Tuning a nanobody against a Holdemania PTS EIIA protein

The target is a PTS EIIA type-4 domain-containing protein from Holdemania.

Target sequence: MFKIALASHGSLCRGMRETARLFTQDVSFIQIFPFYEENPESDAEAQLDAWIQDIHEEDVVVMLTDILWGSVNQKIMLKLQNRTNVHIVTGLNLPLLLEMITMEPQSVTPELISEKVKSCRDSIAFMREVTVEFQDGDE

Starting nanobody, numbered sequentially along the chain: EVQLVESGGGLVQPGGSLTLSCAASGFSIDDFDLAWYRQAPGKKRELVAYIFDDDDTDYMKSVKGRFTISRDNAKNSVYLQMNSLRAEDTAVYYCAAFDVISRLRYWGQGTLVTVSS

Predicted complex (target, then binder):
Amino acid sequence: MFKIALASHGSLCRGMRETARLFTQDVSFIQIFPFYEENPESDAEAQLDAWIQDIHEEDVVVMLTDILWGSVNQKIMLKLQNRTNVHIVTGLNLPLLLEMITMEPQSVTPELISEKVKSCRDSIAFMREVTVEFQDGDE
Amino acid sequence: EVQLVESGGGLVQPGGSLTLSCAASGFSIDDFDLAWYRQAPGKKRELVAYIFDDDDTDYMKSVKGRFTISRDNAKNSVYLQMNSLRAEDTAVYYCAAFDVISRLRYWGQGTLVTVSS
């Protein structure tokens, strides 16, 4: 089974899943774990622990966190760092989420994840530096 | 000069206890999260215990209930109390500090813990 989860400080992961609905037919397979919410709808850690219990060896799991070395990332590492079928990626943004949800589960490897991450870093750009190229005859 | 210096490692029998200390210099730990990592021979470095800047704590499953991380901001130090030690706890233990806002991260040199009969 292909499983995707988003864990973040506050409601960031909630907004990311909702926004992904604009780009894909089905986001119901995307689990969210919003930590440190002022008025939480649920106990995010208890839900995370229950979700982890439902991870089987044949699953391919991608876990996205918000901030490298931040408390949410470290909590995820404490729980999942030794699971070889779980791919933990930090620096959640919308391009990264869209890259992860469009992968073919059977093709997922550490090498593919690394390639996707490198590509996603290029989508963070200072637009003053981005060059729009016009070909002669196309204008 | 910024440093994290671990101490308290050594040889201990299974079931024994050991306290690791980590003294920070060149910066204040007050606003940092602190952690202990370990690396056994031939294995990847793994996160063992984490203490937030507000003193909340979390642990890897295999050490929960046996290990206790604590901090003393006045002494600029972090500690790992290790009880009920097992052979699989044998590793080099590293102290680390993280400040999410400044993205600063500091690592200690490591201290060896050997659990053997």

All structures and binding outcomes here are computed predictions rather than measurements.

The first design makes the mutation D58H in the binder's CDR2. D58 forms a salt bridge with the target's K75 and rests against its L78, though it also sits near a like charge, the target's E45. The D58H variant is predicted to bind much less strongly. It has no reliable modelled pose, but losing the attraction to K75 may cost more than easing the repulsion gains. The starting nanobody remains the parent sequence, the best so far and the base for the next design.

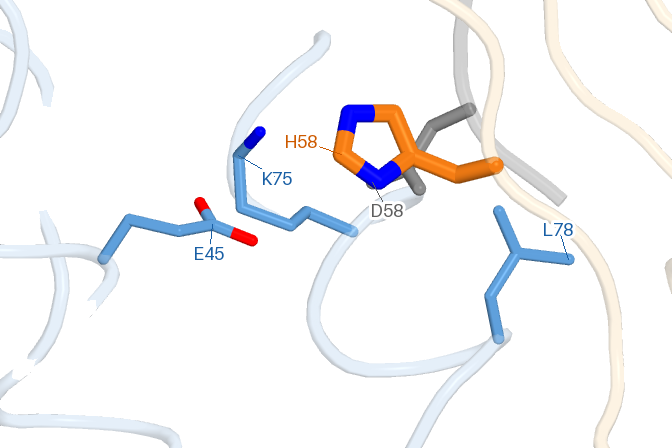
D58H beside target E45, K75 and L78, with the old side chain in gray, the new one in orange and target residues in blue. The close-ups each come from a single predicted structure, whose polar contacts are dashed; the text counts only contacts that most of the models share.

Next door, Y59P replaces a CDR2 tyrosine that only grazes the target's L78. With Y59P, the binder is expected to bind far less tightly, so the mutation is dropped. Again the pose is uncertain. Proline restricts the backbone and removes an amide hydrogen, so it may distort the stretch that carries the binder's D58.

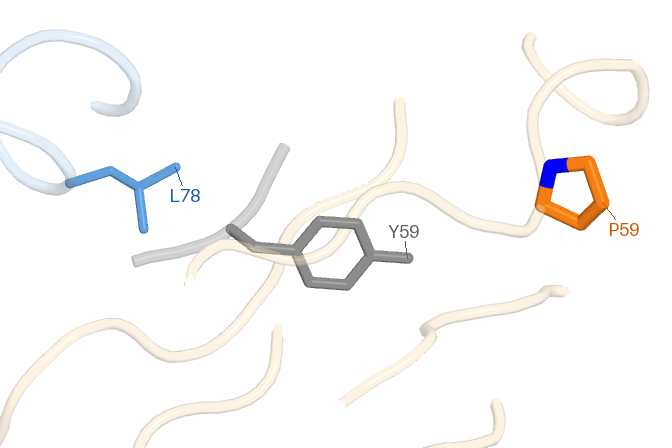
Y59P, laid onto the parent's pose, with target L78.

F98E puts an acid in CDR3, where F98 lies against the target's W69. My guess is that F98E leaves predicted binding about the same, and the parent sequence stays. E98 gives up W69 and hydrogen bonds to the target's Q74. Meanwhile, binder V100 picks up contact with W69, and binder Y50 loses touch with target S71. These gains and losses plausibly cancel.

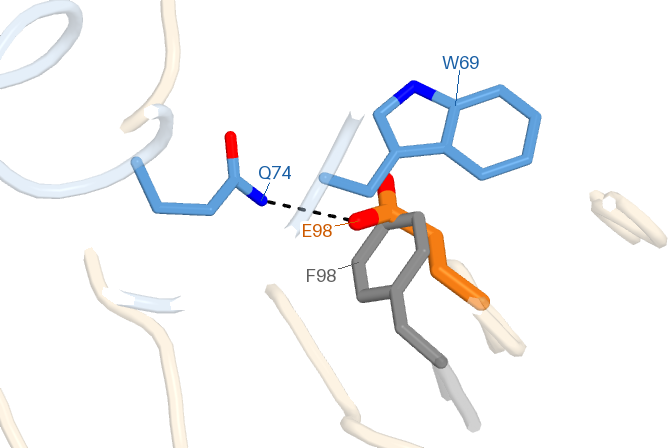
F98E with target W69 and Q74.

R105E reverses the charge of another CDR3 residue that leans on the target's W69. The R105E change is predicted to help binding a great deal, and this design becomes the parent sequence. E105 still lies against W69 and now hydrogen bonds to it too. Glutamate can accept a hydrogen bond where arginine's side chain only donates, which may be why it suits this spot.

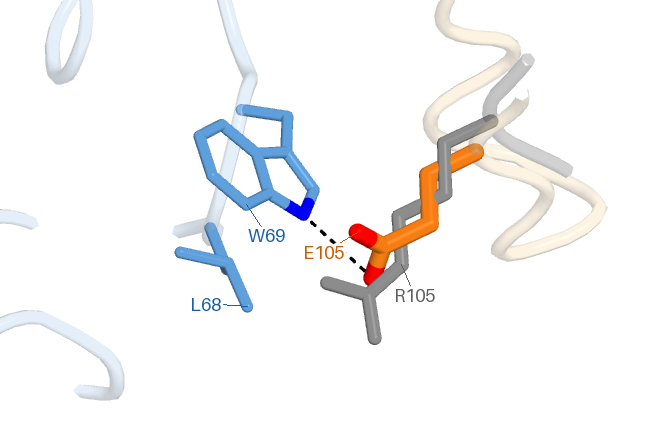
R105E with target L68 and W69.

The next design pairs V100L with E105M in CDR3. V100 touches the target's loop at I67, W69 and G70, while E105 has its packing and hydrogen bond with W69. Against the target, the pair makes for a worse predicted binder and is set aside. L100 touches only I67, and M105 keeps the packing without the hydrogen bond. Either loss could be responsible.

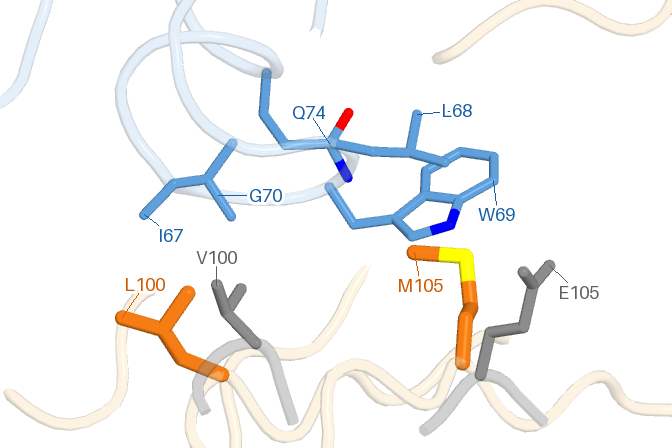
V100L and E105M with target I67, L68, W69, G70 and Q74.

F52H and F98M replace two binder phenylalanines: F52 in CDR2, against the target's S71, and F98 in CDR3, against its W69. The bottom line is that modelled binding is essentially unaffected, and neither mutation is kept. H52 only brushes S71, while M98 holds on to W69. Methionine may be a fair nonpolar substitute for the ring, though the two mutations could also offset each other.

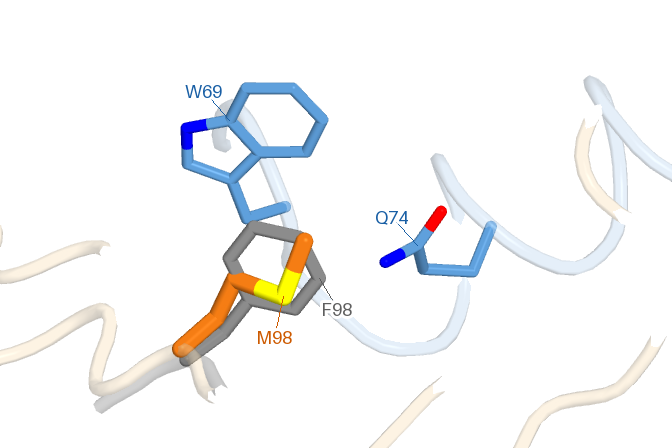
F98M with target W69 and Q74.

V100L now appears alone, replacing the valine that meets target I67, W69 and G70. The V100L variant is predicted to bind less strongly, so valine stays. L100 reaches I67 and G70 but loses W69, suggesting that the shorter, beta-branched valine fits this loop better. V100L could thus account for the earlier result with E105M, leaving the methionine's own effect unresolved.

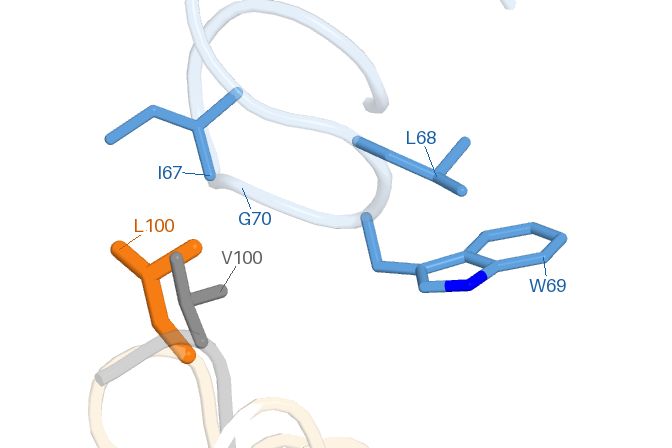
V100L with target I67, L68, W69 and G70.

F52L swaps the CDR2 ring that rests on the target's S71 for a smaller aliphatic side chain. With F52L, the binder is expected to bind more tightly, and the mutation joins R105E in the parent sequence. L52 keeps the S71 contact, and the target's K75 gains packing from binder Y50 and a salt bridge from binder D56. Removing the ring may let CDR2 settle more comfortably along this target helix.

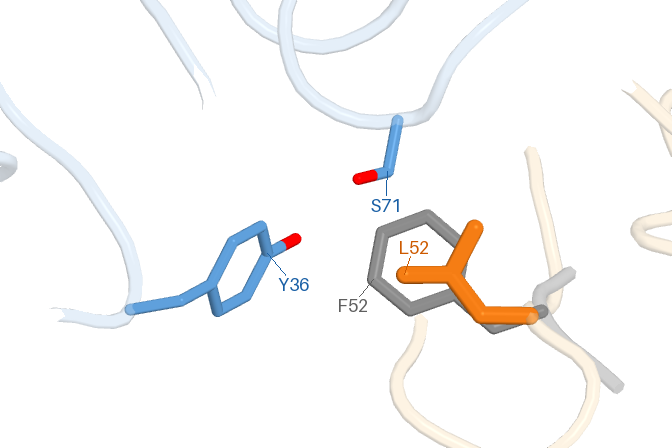
F52L with target Y36 and S71.

D33N in CDR1 comes together with S102R in CDR3. D33 skims the target's S71, and S102 has no lasting contact. The double change is predicted to help binding, and both mutations enter the parent sequence. N33 only grazes target W69, and R102 finds no steady partner. Target K75 regains its salt bridge with binder D58, which had lapsed in the parent, while losing the Y50 packing and the D56 bridge. These contacts don't clearly explain the gain. Both mutations make the binder's net charge more positive, which might matter, but neither can be credited alone.

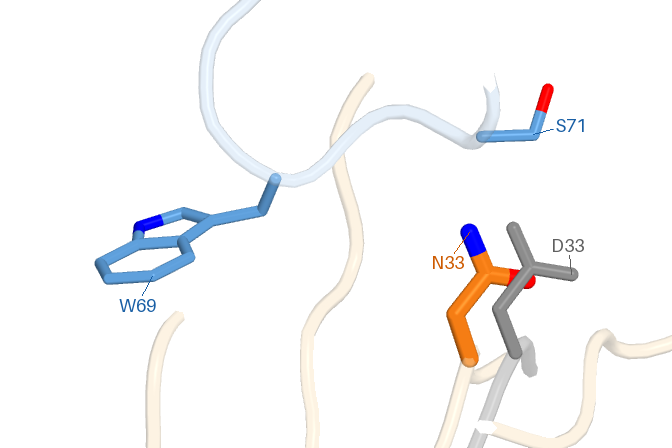
D33N with target W69 and S71.

D58S and Y59N alter neighbors in CDR2. D58 pairs with target K75, touches L78 and lies near E45, while Y59 just reaches L78. Against the target, these mutations make for a worse binder in the prediction, and the parent sequence stands. Both new residues merely brush L78. The salt bridge is gone, and binder Y50 trades a hydrogen bond to K75 for simple packing. A looser hold on that lysine would fit with D58H, although Y59N may contribute.

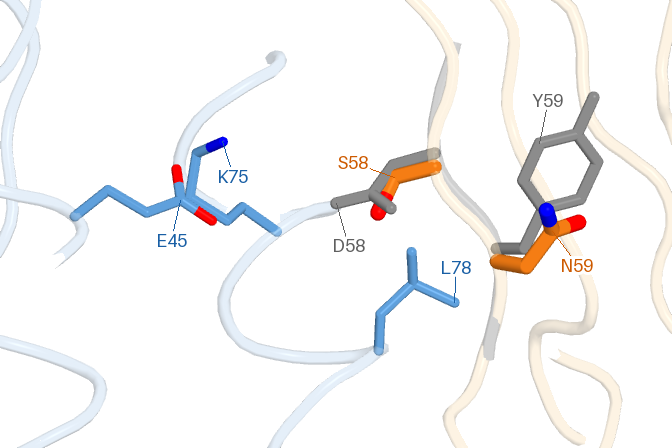
D58S and Y59N with target E45, K75 and L78.

I101L changes a CDR3 residue that makes no consistent contact with the target. Bottom line on I101L: computed binding is about the same, and the mutation is not kept. Leucine makes no steady contact either, so the target probably sees little difference between these similar side chains.

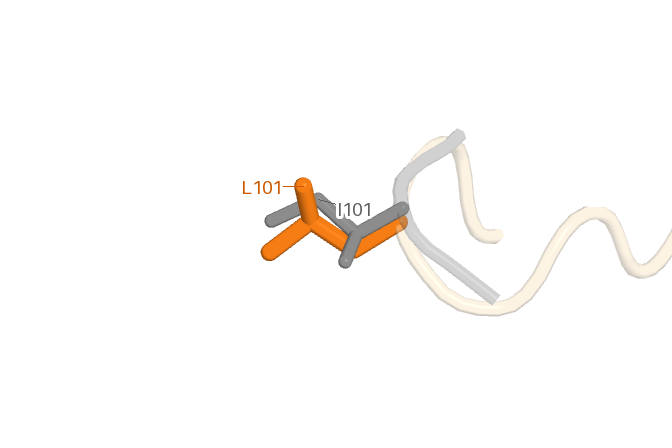
I101L, with no target residue close enough to be drawn.

Y50E in CDR2 is combined with F98Q in CDR3. Y50 lies against target Q74 and L78 and hydrogen bonds to K75, while F98 touches target W69. This variant is predicted to bind less strongly and is left behind. E50 retains only Q74, and Q98 keeps W69 while adding a hydrogen bond to Q74. Elsewhere, W69 loses its hydrogen bond with binder E105 and its contact with W107 in the binder's framework. That disturbance may explain the drop, but it cannot be assigned to either mutation.

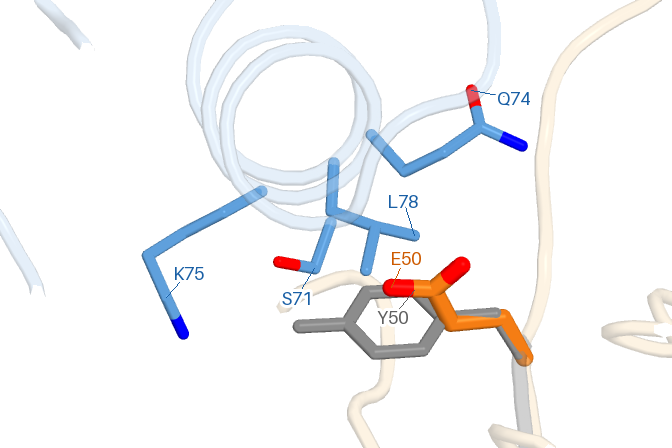
Y50E with target S71, Q74, K75 and L78.

Y59D places an acid where the CDR2 tyrosine lightly touches target L78. With Y59D, the binder is expected to bind less tightly, so tyrosine stays. D59 still grazes L78, but binder D58 loses its salt bridge to target K75. Together with the proline and asparagine designs, this suggests that Y59 helps hold its neighbor in position.

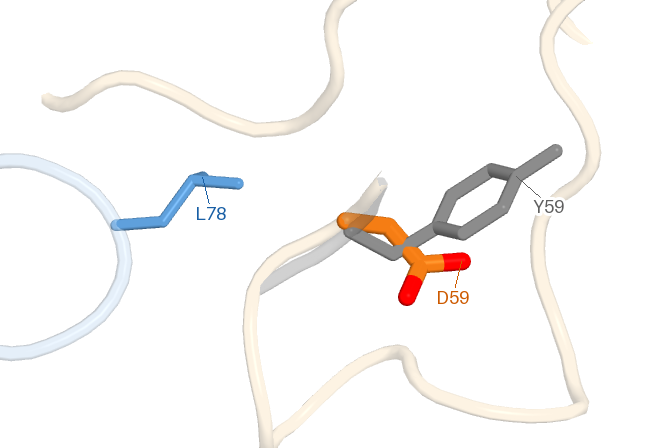
Y59D with target L78.

Y50S trims away the CDR2 ring that spans target Q74, K75 and L78. My guess is that Y50S leaves predicted binding roughly unchanged, and the parent sequence stays. S50 makes only glancing contact with Q74 and L78 and has no hydrogen bond to K75. The tyrosine apparently contributes less than its contacts suggest.

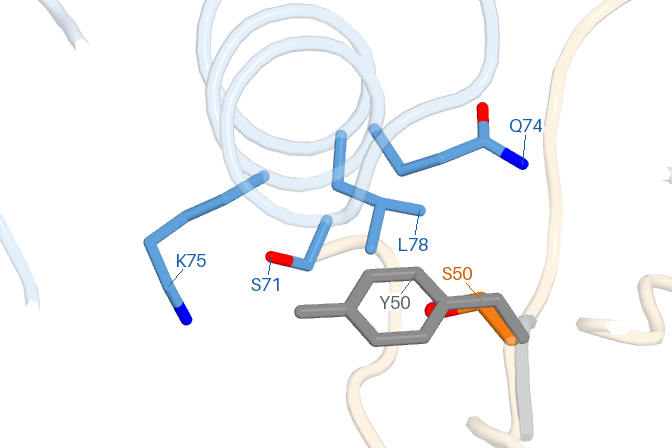
Y50S with target S71, Q74, K75 and L78.

Y50Q replaces the same tyrosine, again in contact with target Q74, K75 and L78, with a flexible amide. The Y50Q change is predicted to be about neutral for binding and is not carried forward. Q50 touches Q74 and hydrogen bonds to the backbone of target S71, while binder D58 shifts its packing from L78 to K75. Position 50 seems to accept uncharged polar side chains of quite different sizes.

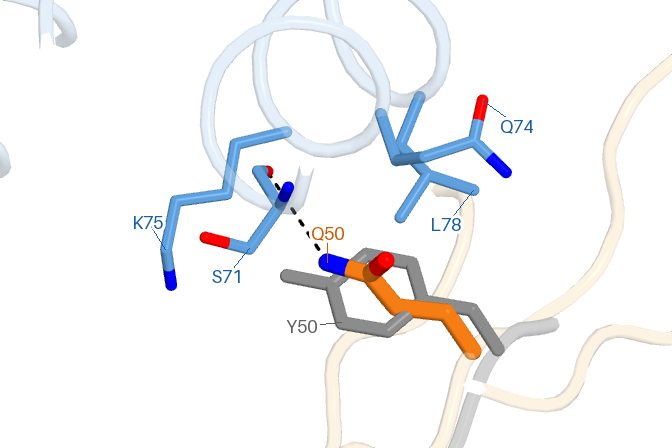
Y50Q with target S71, Q74, K75 and L78.

L52Y puts an aromatic ring in place of the CDR2 leucine that sits against target S71. Against the target, L52Y makes for a worse predicted binder, so leucine stays. Y52 still touches S71, but binder Y50 loses its hydrogen bond to target K75. Since Y50S and Y50Q shed that bond at no clear cost, a poorer fit of the ring itself is the likelier reason, in keeping with F52L.

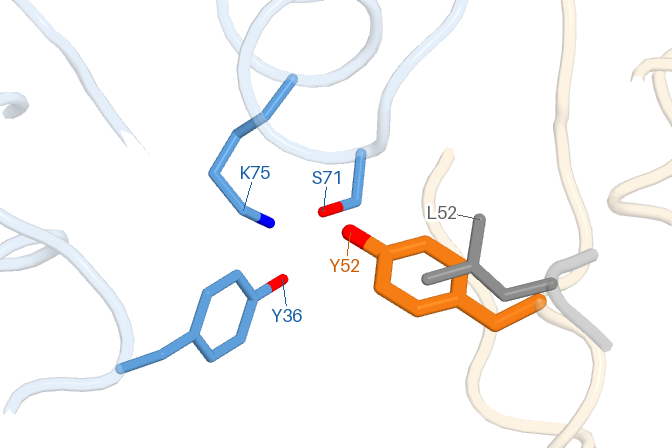
L52Y with target Y36, S71 and K75.

The best design in the series carries D33N, F52L, S102R and R105E. It is predicted to bind far better than the starting nanobody, and its interface is modelled with confidence.

Final sequence: EVQLVESGGGLVQPGGSLTLSCAASGFSIDDFNLAWYRQAPGKKRELVAYILDDDDTDYMKSVKGRFTISRDNAKNSVYLQMNSLRAEDTAVYYCAAFDVIRRLEYWGQGTLVTVSS

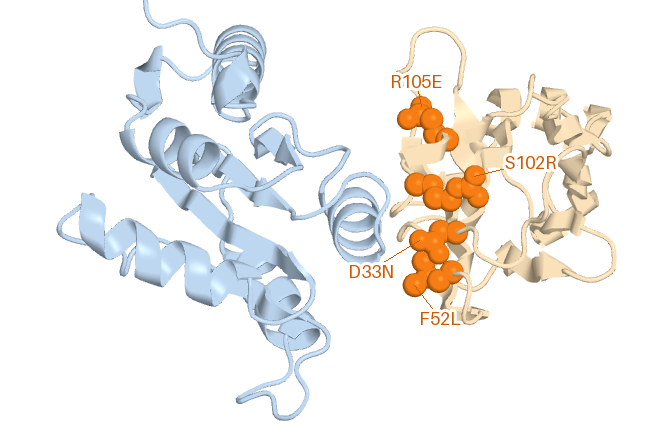
The final complex, with the target in pale blue, the binder in pale orange and side chains that differ from the start as orange spheres.

The predictions favor a binder that holds both the target's W69 loop and the helix beside it. Binder F98, V100, E105 and W107 gather around W69. The clearest preference is for glutamate over arginine at 105, where it both packs and hydrogen bonds. Position 100 favors compact valine over leucine. Position 98 is more forgiving, with glutamate and methionine each appearing in a design that holds level.

Along the helix, the predictions favor leucine over an aromatic ring at binder position 52, facing target S71, and aspartate at 58 to pair with target K75, with tyrosine kept at 59. Position 50 accepts tyrosine, serine or glutamine. N33 and R102 are favored as a pair, for reasons the contacts leave open. The binder's framework completes the interface, with Y37 hydrogen bonding to target Q74, K44 and L47 to target Q81, and E46 to target N82, while L47 also rests on target Q74 and L78. None of these framework positions is varied here.

The changes to avoid, as far as the predictions go, are those that strip contacts from the target's W69, remove the binder's aspartate at 58 or replace its tyrosine at 59, above all with proline.